Client: The target is the DUF2059 domain-containing protein from Paraglaciecola mesophila.

Target sequence: MLIVLSNSDMSEDERAELEQKYTFIVDKIITFLSTEEVLEAFKLSYSETFTESELQDLVNFYSSPTGEKFLSHSGALNENFMDKISPKFNSLINEFRQVD

Starting minibinder: MKEFKEKFRKQARALFNEIIEFVDEHSDDPILAEIIDYELGPILSNAMIKIIKIVFPDLSEEEIKDLQKIRDEELLEFIKEVRKKYEKKRR

This is the structural model for those sequences.
């Protein structure tokens, strides 16, 4: 069964089309991120930037309780920040749209 | 259980599991593989929410927050699973 979002004003056909579009986009992002080319680029970027000891420090941090919270809340942190400033930020963005 | 939230949760869980399997199959450096798994989780979960907002721009603030909570829960479980996977490999 397709993922159904809670927009009650849509017809069933419109909702199904949007769910397919959502699923398609997510699948393409995952496929891209899961290619050997992206993984090798990621590995090279890190190994060229950090020493082996520093890479171990990153693993130790990410696997710690604080690191776990940092990783699992990365989206929430940004969203909470944006929520707190959203009236002024939305107003600024609308000014850019008017200038364009 | 509410149909749309349950399907979103199942999709997120399935996609995270696919990442774990793929990185495990295609990485020969366990330290870097562990870092990649940790880094891809936030990237994927944040992308899922951003894509929902683009596809469904009229979602209410409450509906978005419900989905963000599900994303947070599934991402936490993914991060714990990655830690367990690599703790077993280090032993």
């Amino acid at each position: 069964m397709l993922i159904v979002l809670s927009n009650s004003d849509m017809s069933e056909d419109e909702r199904a089309e949007l769910e397919q579009k959502y699923t398609f986009i997510v699948d393409k992002i995952i496929t891209f991120l899961s290619t050997e080319e992206v993984l090798e680029a990621f590995k090279l970027s890190y190994s060229e930037t950090f020493t082996e000891s520093e890479l171990q420090d990153l693993v130790n941090f990410y696997s710690s309780p604080t690191g776990e919270k940092f990783l699992s809340h990365s989206g929430a942190l940004n969203e909470n920040f944006m929520d707190k400033i959203s009236p002024k930020f939305n107003s600024l963005i609308n000014e850019f749209r008017q200038v364009d | 259980m509410k149909e749309f939230k349950e399907k979103f949760r199942k999709q997120a869980r399935a996609l995270f599991n696919e990442i774990i399997e793929f990185v495990d199959e295609h990485s020969d450096d366990p330290i870097l593989a562990e870092i990649i798994d940790y880094e891809l989780g936030p990237i994927l979960s944040n992308a899922m929410i951003k894509i929902i907002k683009i596809v469904f721009p009229d979602l209410s603030e409450e509906e978005i927050k419900d989905l963000q909570k599900i994303r947070d829960e599934e991402l936490l479980e993914f991060i714990k699973e990655v830690r367990k996977k690599y703790e077993k490999k280090r032993r």

Consultant: All structures and outcomes here are computed predictions, with no experimental check behind them.

Client: What happens with I to H at position 31 and L to I at position 75 of the binder?

Consultant: The design underperforms the starting sequence in silico. In the binder's second helix, I31 rests against the target's L55; histidine instead hydrogen-bonds to the target's E52 and Q56. Position 75 keeps touching the target's S72. Trading a hydrophobic contact for polar ones may be the cost, though neither mutation is isolated.

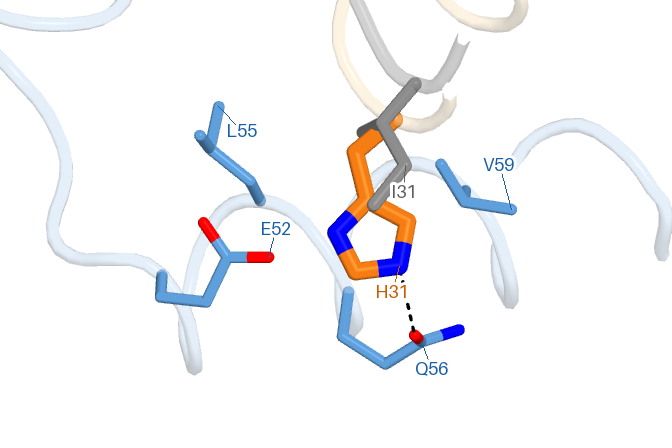
I to H at position 31 near the target's E52, L55 and Q56, with the old side chain gray, the new one orange and target residues blue. These views use one predicted model apiece and draw its polar contacts as dashes; the discussion ignores those that don't recur across predictions.

Client: And I to L at position 35 with I to A at position 52?

Consultant: This one is more likely to bind, by the model, and becomes the incumbent. Both sit in the second helix. Leucine keeps isoleucine's contacts with the target's L55, L58 and V59, exchanging F42 and Y46 for Y62. Alanine still reaches the target's Y22. Leucine and alanine both suit helices better than isoleucine, which could contribute.

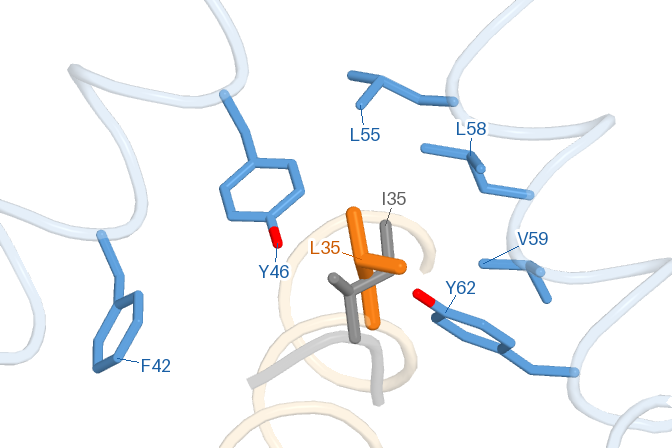
I to L at position 35 among the target's F42, Y46, L55, L58, V59 and Y62.

Client: What about E to N at position 39, D to Y at position 72 and L to S at position 75?

Consultant: It underperforms the incumbent by a wide margin in silico. The binder's E39 hydrogen-bonds to the target's Y46 and Y62; the shorter asparagine keeps only the Y46 bond. In the third helix, the new tyrosine lies against the target's S72 and H73, and serine retains the S72 contact. The binder's D58 also loses its salt bridge to the target's R15, so the damage may have several sources.

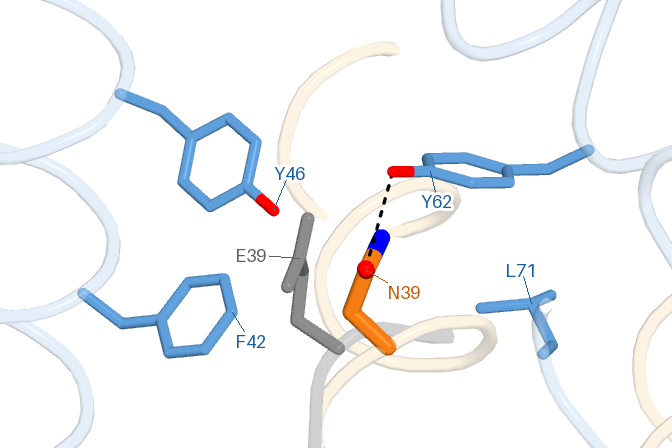
E to N at position 39 beside the target's F42, Y46 and Y62.

Client: Next, L to V at position 15, S to E at position 27 and L to A at position 76?

Consultant: These outperform the incumbent in silico and are carried forward. Valine, in the first helix, preserves the contact with the target's I30. Loop position 27 only grazes the target before and after. Alanine gives up leucine's contact with the target's E68 and scarcely reaches S72. The contacts don't explain the gain.

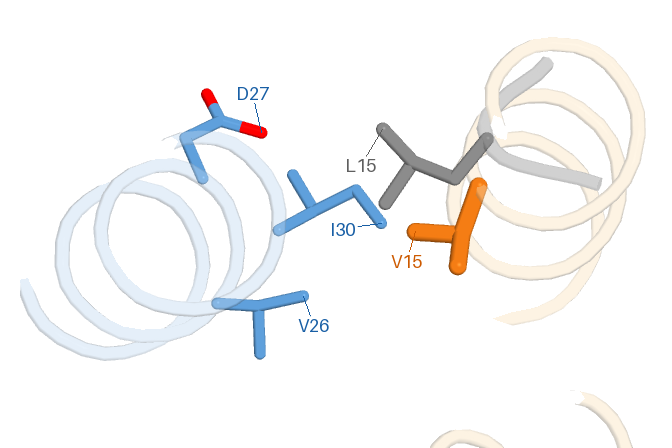
L to V at position 15 near the target's V26, D27 and I30.

Client: How about E to L at position 39 with L to V at position 75?

Consultant: Binding is less likely, by the model. Leucine fits against the target's F42, Y46 and Y62 as glutamate does, but cannot hydrogen-bond to the tyrosines. Valine still meets the target's S72, while the binder's N46 loses its bond to the target's S74. Either mutation could be responsible.

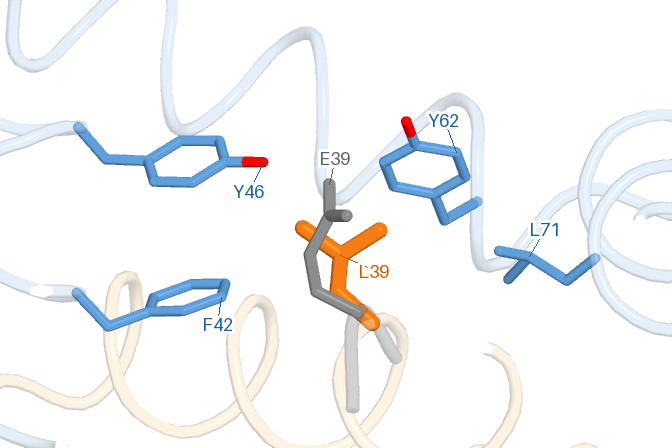
E to L at position 39 facing the target's F42, Y46 and Y62.

Client: P to Q at position 57?

Consultant: It ties in silico, so the incumbent stays. Neither residue at this loop position makes lasting contact with the target.

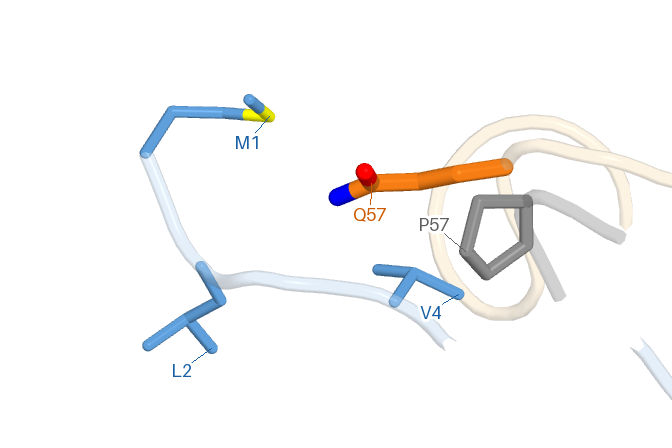
P to Q at position 57 with the target's M1, L2 and V4.

Client: V to G at position 15?

Consultant: Glycine is more likely to bind, by the model, and gives the new incumbent. Valine's contact with the target's I30 nearly vanishes, but the binder's I19 and I43 now meet the target's L33, and the binder's F22 reaches the target's E36. Glycine usually destabilizes helices, but removing bulk here may let neighboring side chains settle closer.

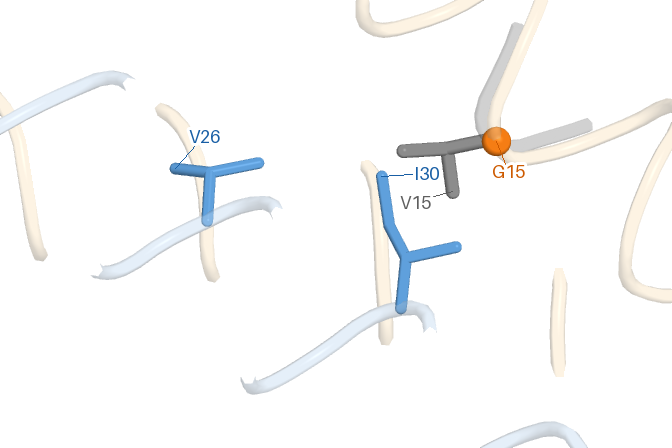
V to G at position 15 beside the target's V26 and I30.

Client: F to G at position 4, Q to E at position 11 and I35's replacement changed again, L to M at position 35?

Consultant: Together they underperform in silico. Glycine removes a ring that lies against the target's E19 and Y22. The binder's Q11 hydrogen-bonds to the target's D27 and T23 backbone; glutamate loses those bonds and brings a negative charge near D27, probably causing repulsion. Methionine swaps the target's L55 for F42, and the binder's E39 loses hold of the target's Y62.

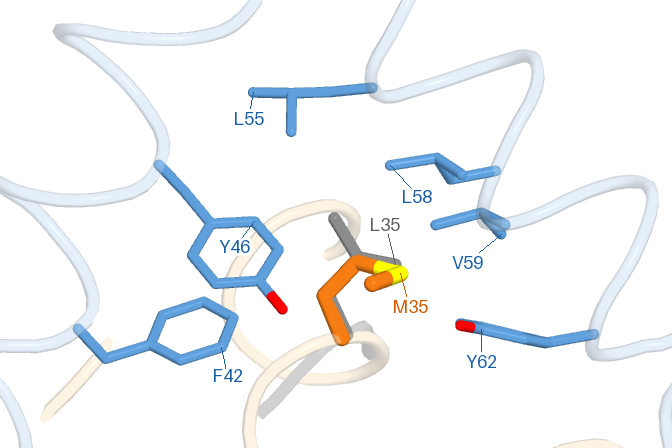
L to M at position 35 among the target's F42, Y46, L55, L58, V59 and Y62.

Client: Q to Y at position 11, V to I at position 55 and D to F at position 72?

Consultant: The model rates this design less likely to bind. Tyrosine touches the target's T23 but forfeits glutamine's hydrogen bonds and its V26 contact. Isoleucine adds the target's K21, and phenylalanine reaches the target's H73 and A76. Those additions may fail to repay what position 11 loses.

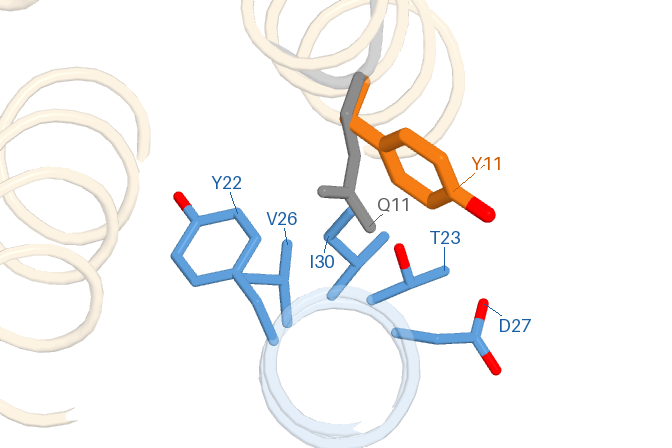
Q to Y at position 11 near the target's T23, V26 and D27.

Client: L to I at position 32, E to T at position 39 and I to L at position 51?

Consultant: In silico it is level with the incumbent, which stays. Isoleucine adds the target's F42 alongside K43, while leucine lets go of the target's V26 and I29. Threonine touches only the target's F42, so the tyrosine hydrogen bonds are dispensable in this combination. A new salt bridge from the binder's E27 to the target's K43 may compensate.

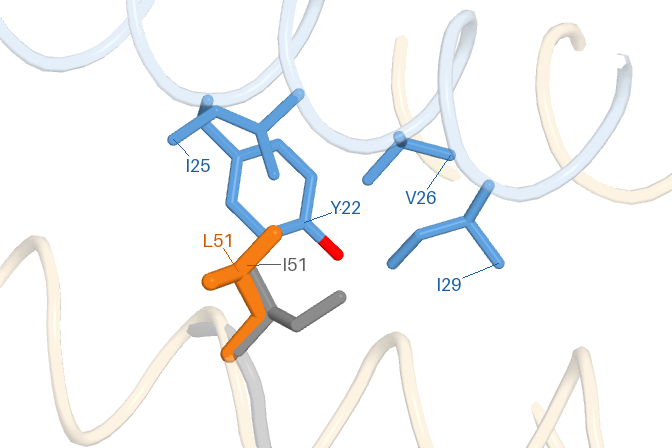
I to L at position 51 beside the target's Y22, I25, V26 and I29.

Client: F to M at position 22, Y to V at position 38 and A to L at position 76?

Consultant: That combination underperforms in silico. Methionine stays on the target's S34, T35 and E36 but loses L39. Valine keeps the target's Y62 and L71 but loses S63. Leucine regains the target's E68 and S72. Replacing aromatic rings may weaken packing, though the blame cannot be divided.

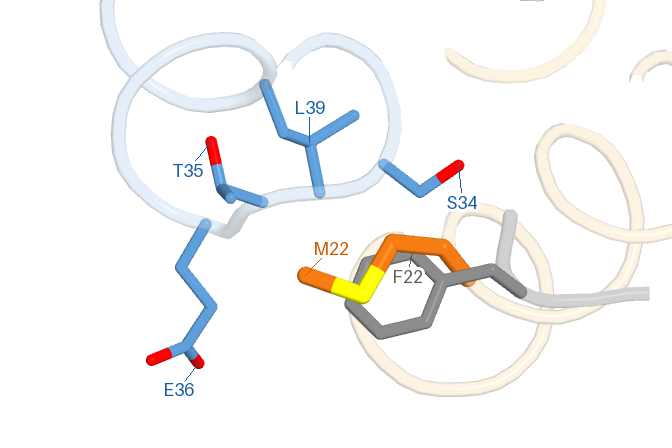
F to M at position 22 against the target's S34, T35, E36 and L39.

Client: Q to L at position 11 with I to N at position 79?

Consultant: By the model, it is less likely to bind. Leucine touches the target's Y22 and T23 but cannot make glutamine's hydrogen bonds. In the third helix, asparagine loses the target's E68 and puts a polar group against its hydrophobic L71. Both plausibly mismatch their surroundings.

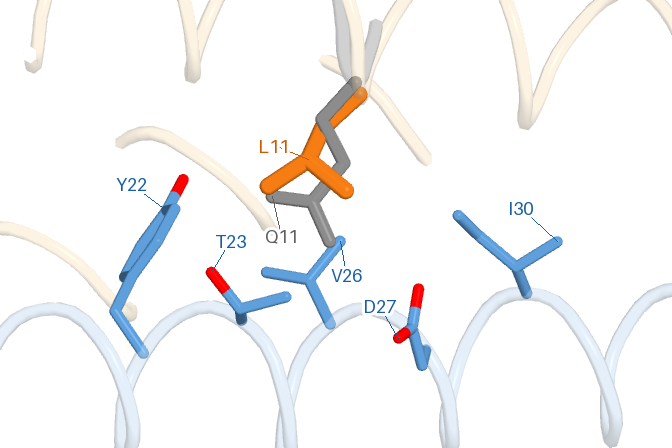
Q to L at position 11 near the target's Y22, T23, V26 and D27.

Client: F to K at position 8 and L to W at position 35?

Consultant: Here binding is far less likely, by the model. Lysine keeps the target's Y22 and gains a salt bridge to its E19, but the binder's F4 loses both residues. Tryptophan retains the target's Y46 and Y62 while abandoning L55, L58 and V59, suggesting it is too bulky for that hydrophobic patch.

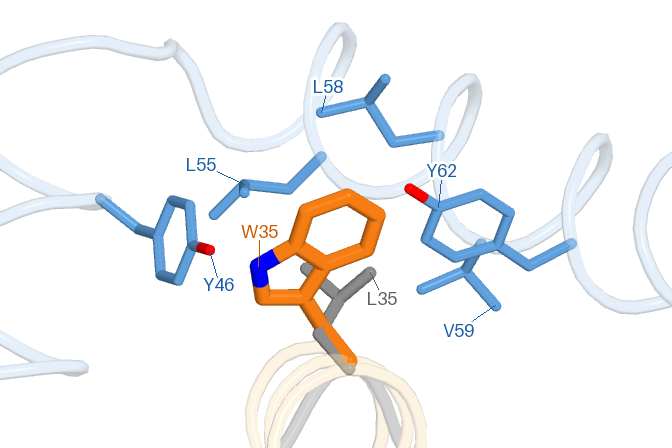
L to W at position 35 with the target's Y46, L55, L58, V59 and Y62.

Client: E to A at position 18, L to F at position 40 and K to L at position 80?

Consultant: The design neither outperforms nor underperforms in silico, and is not kept. Alanine mostly withdraws from the target's I30. Where the old side chains hardly reach, phenylalanine engages the target's V38 and F42, and leucine its E68. The extra packing brings no net benefit.

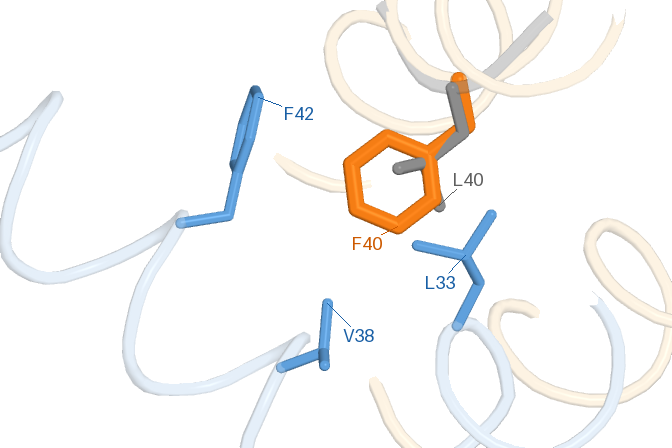
L to F at position 40 near the target's L33, V38 and F42.

Client: E to K at position 61?

Consultant: It is about as likely to bind, by the model, so the incumbent remains. This third-helix position has no persistent target contact with either charge.

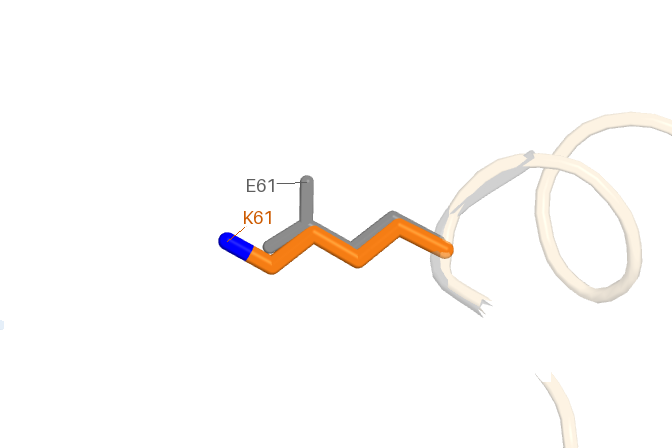
E to K at position 61, with no target residue close enough to draw.

Client: F to K at position 22, L to M at position 44 and R to N at position 90?

Consultant: Another tie in silico, leaving the incumbent in place. Lysine retains only the target's S34, methionine preserves contact with the target's I30 and L33, and position 90 is peripheral either way. The binder's H26 picks up the target's L39, perhaps covering for the missing ring.

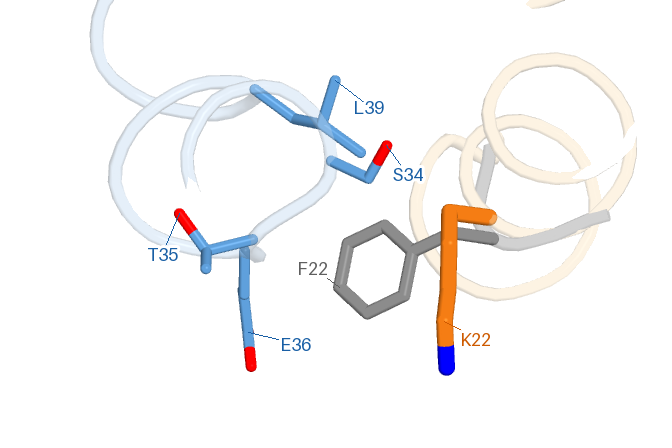
F to K at position 22 beside the target's S34, T35, E36 and L39.

Client: H to K at position 26 with Q to Y at position 68?

Consultant: The pair underperforms in silico. Lysine turns histidine's contact with the target's E36 into a salt bridge. Tyrosine lies against the target's G75 and E79 but loses glutamine's hydrogen bond to E79, and the bond from the binder's N46 to the target's S74 disappears. Those losses may outweigh the bridge.

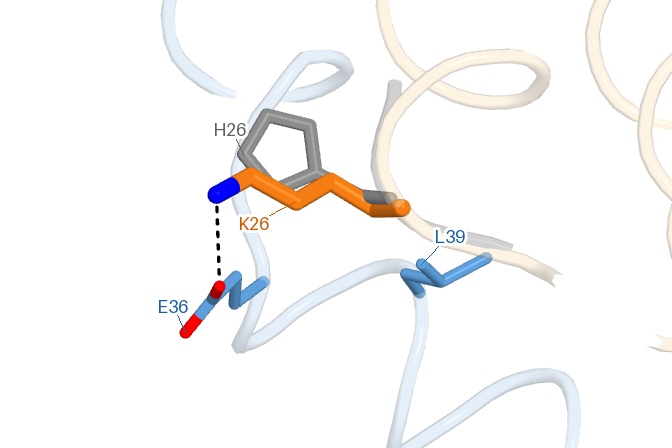
H to K at position 26 near the target's E36 and L39.

Client: I to T at position 51, V to F at position 55 and K to S at position 80?

Consultant: It matches the incumbent in silico and is not adopted. Threonine keeps the target's Y22 but loses I25, V26 and I29. Phenylalanine trades the target's L18 for K21 and I25, possibly filling in for its smaller neighbor. Serine drops an already faint contact with the target's E68.

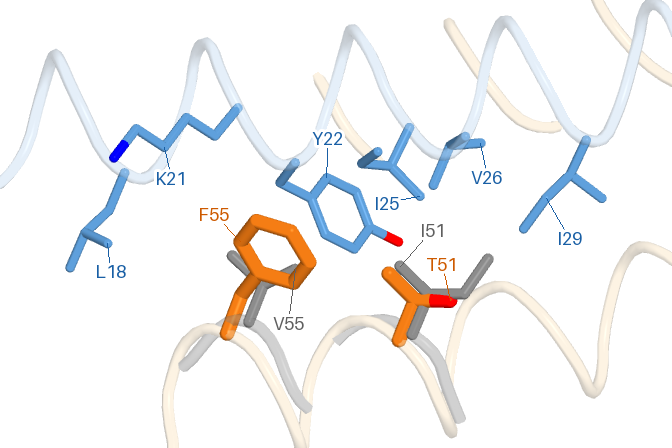
I to T at position 51 and V to F at position 55 along the target's L18, K21, Y22, I25, V26 and I29.

Client: I to A at position 31, N to F at position 46 and Q to N at position 68?

Consultant: These make binding less likely, by the model. Alanine loses the target's L55. Phenylalanine replaces the hydrogen bond to the target's S74 with packing on S74 and G75. Asparagine still bonds to the target's E79, with less packing. The lost L55 contact and S74 bond are plausible causes.

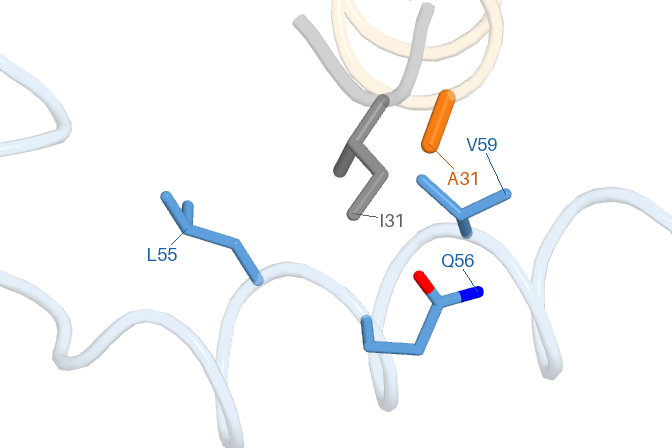
I to A at position 31 near the target's L55, Q56 and V59.

Client: Which design is best overall?

Consultant: The incumbent, which far outperforms the start in silico and has a confidently predicted interface. It carries L to G at position 15, S to E at position 27, I to L at position 35, I to A at position 52 and L to A at position 76.

Final sequence: MKEFKEKFRKQARAGFNEIIEFVDEHEDDPILAELIDYELGPILSNAMIKIAKIVFPDLSEEEIKDLQKIRDEELAEFIKEVRKKYEKKRR

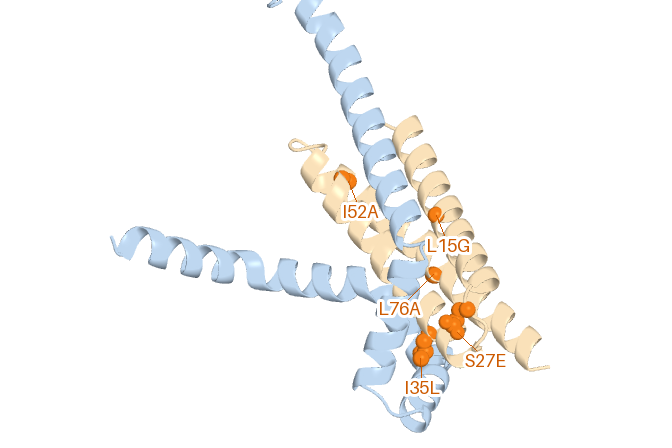
The final complex, with the target pale blue, the binder pale orange and side chains that differ from the start as orange spheres.

Client: What does this target want from a binder?

Consultant: The predictions favor medium-sized hydrophobic side chains at binder positions 31 and 35, against the target's patch around L55, with leucine preferred at 35. Binder F4, F8, I51, V55 and F56 cover the target's Y22 region, while I19, I43 and L44 meet its L33, and Y38 and I79 its L71. Small residues suit binder positions 15, 52 and 76, although only glycine at 15 is tested alone.

They also favor keeping polar partners: binder Q11 for the target's T23 and D27, N46 for S74, and Q68 and R71 for E79. Binder E39 pairs well with the target's Y46 and Y62, though threonine is tolerated in one combination.

The predictions argue against tryptophan at binder position 35, replacing Q11, and large rings at 72, with the caution that each comes bundled with other mutations. An added salt bridge or extra packing does not reliably improve predicted binding.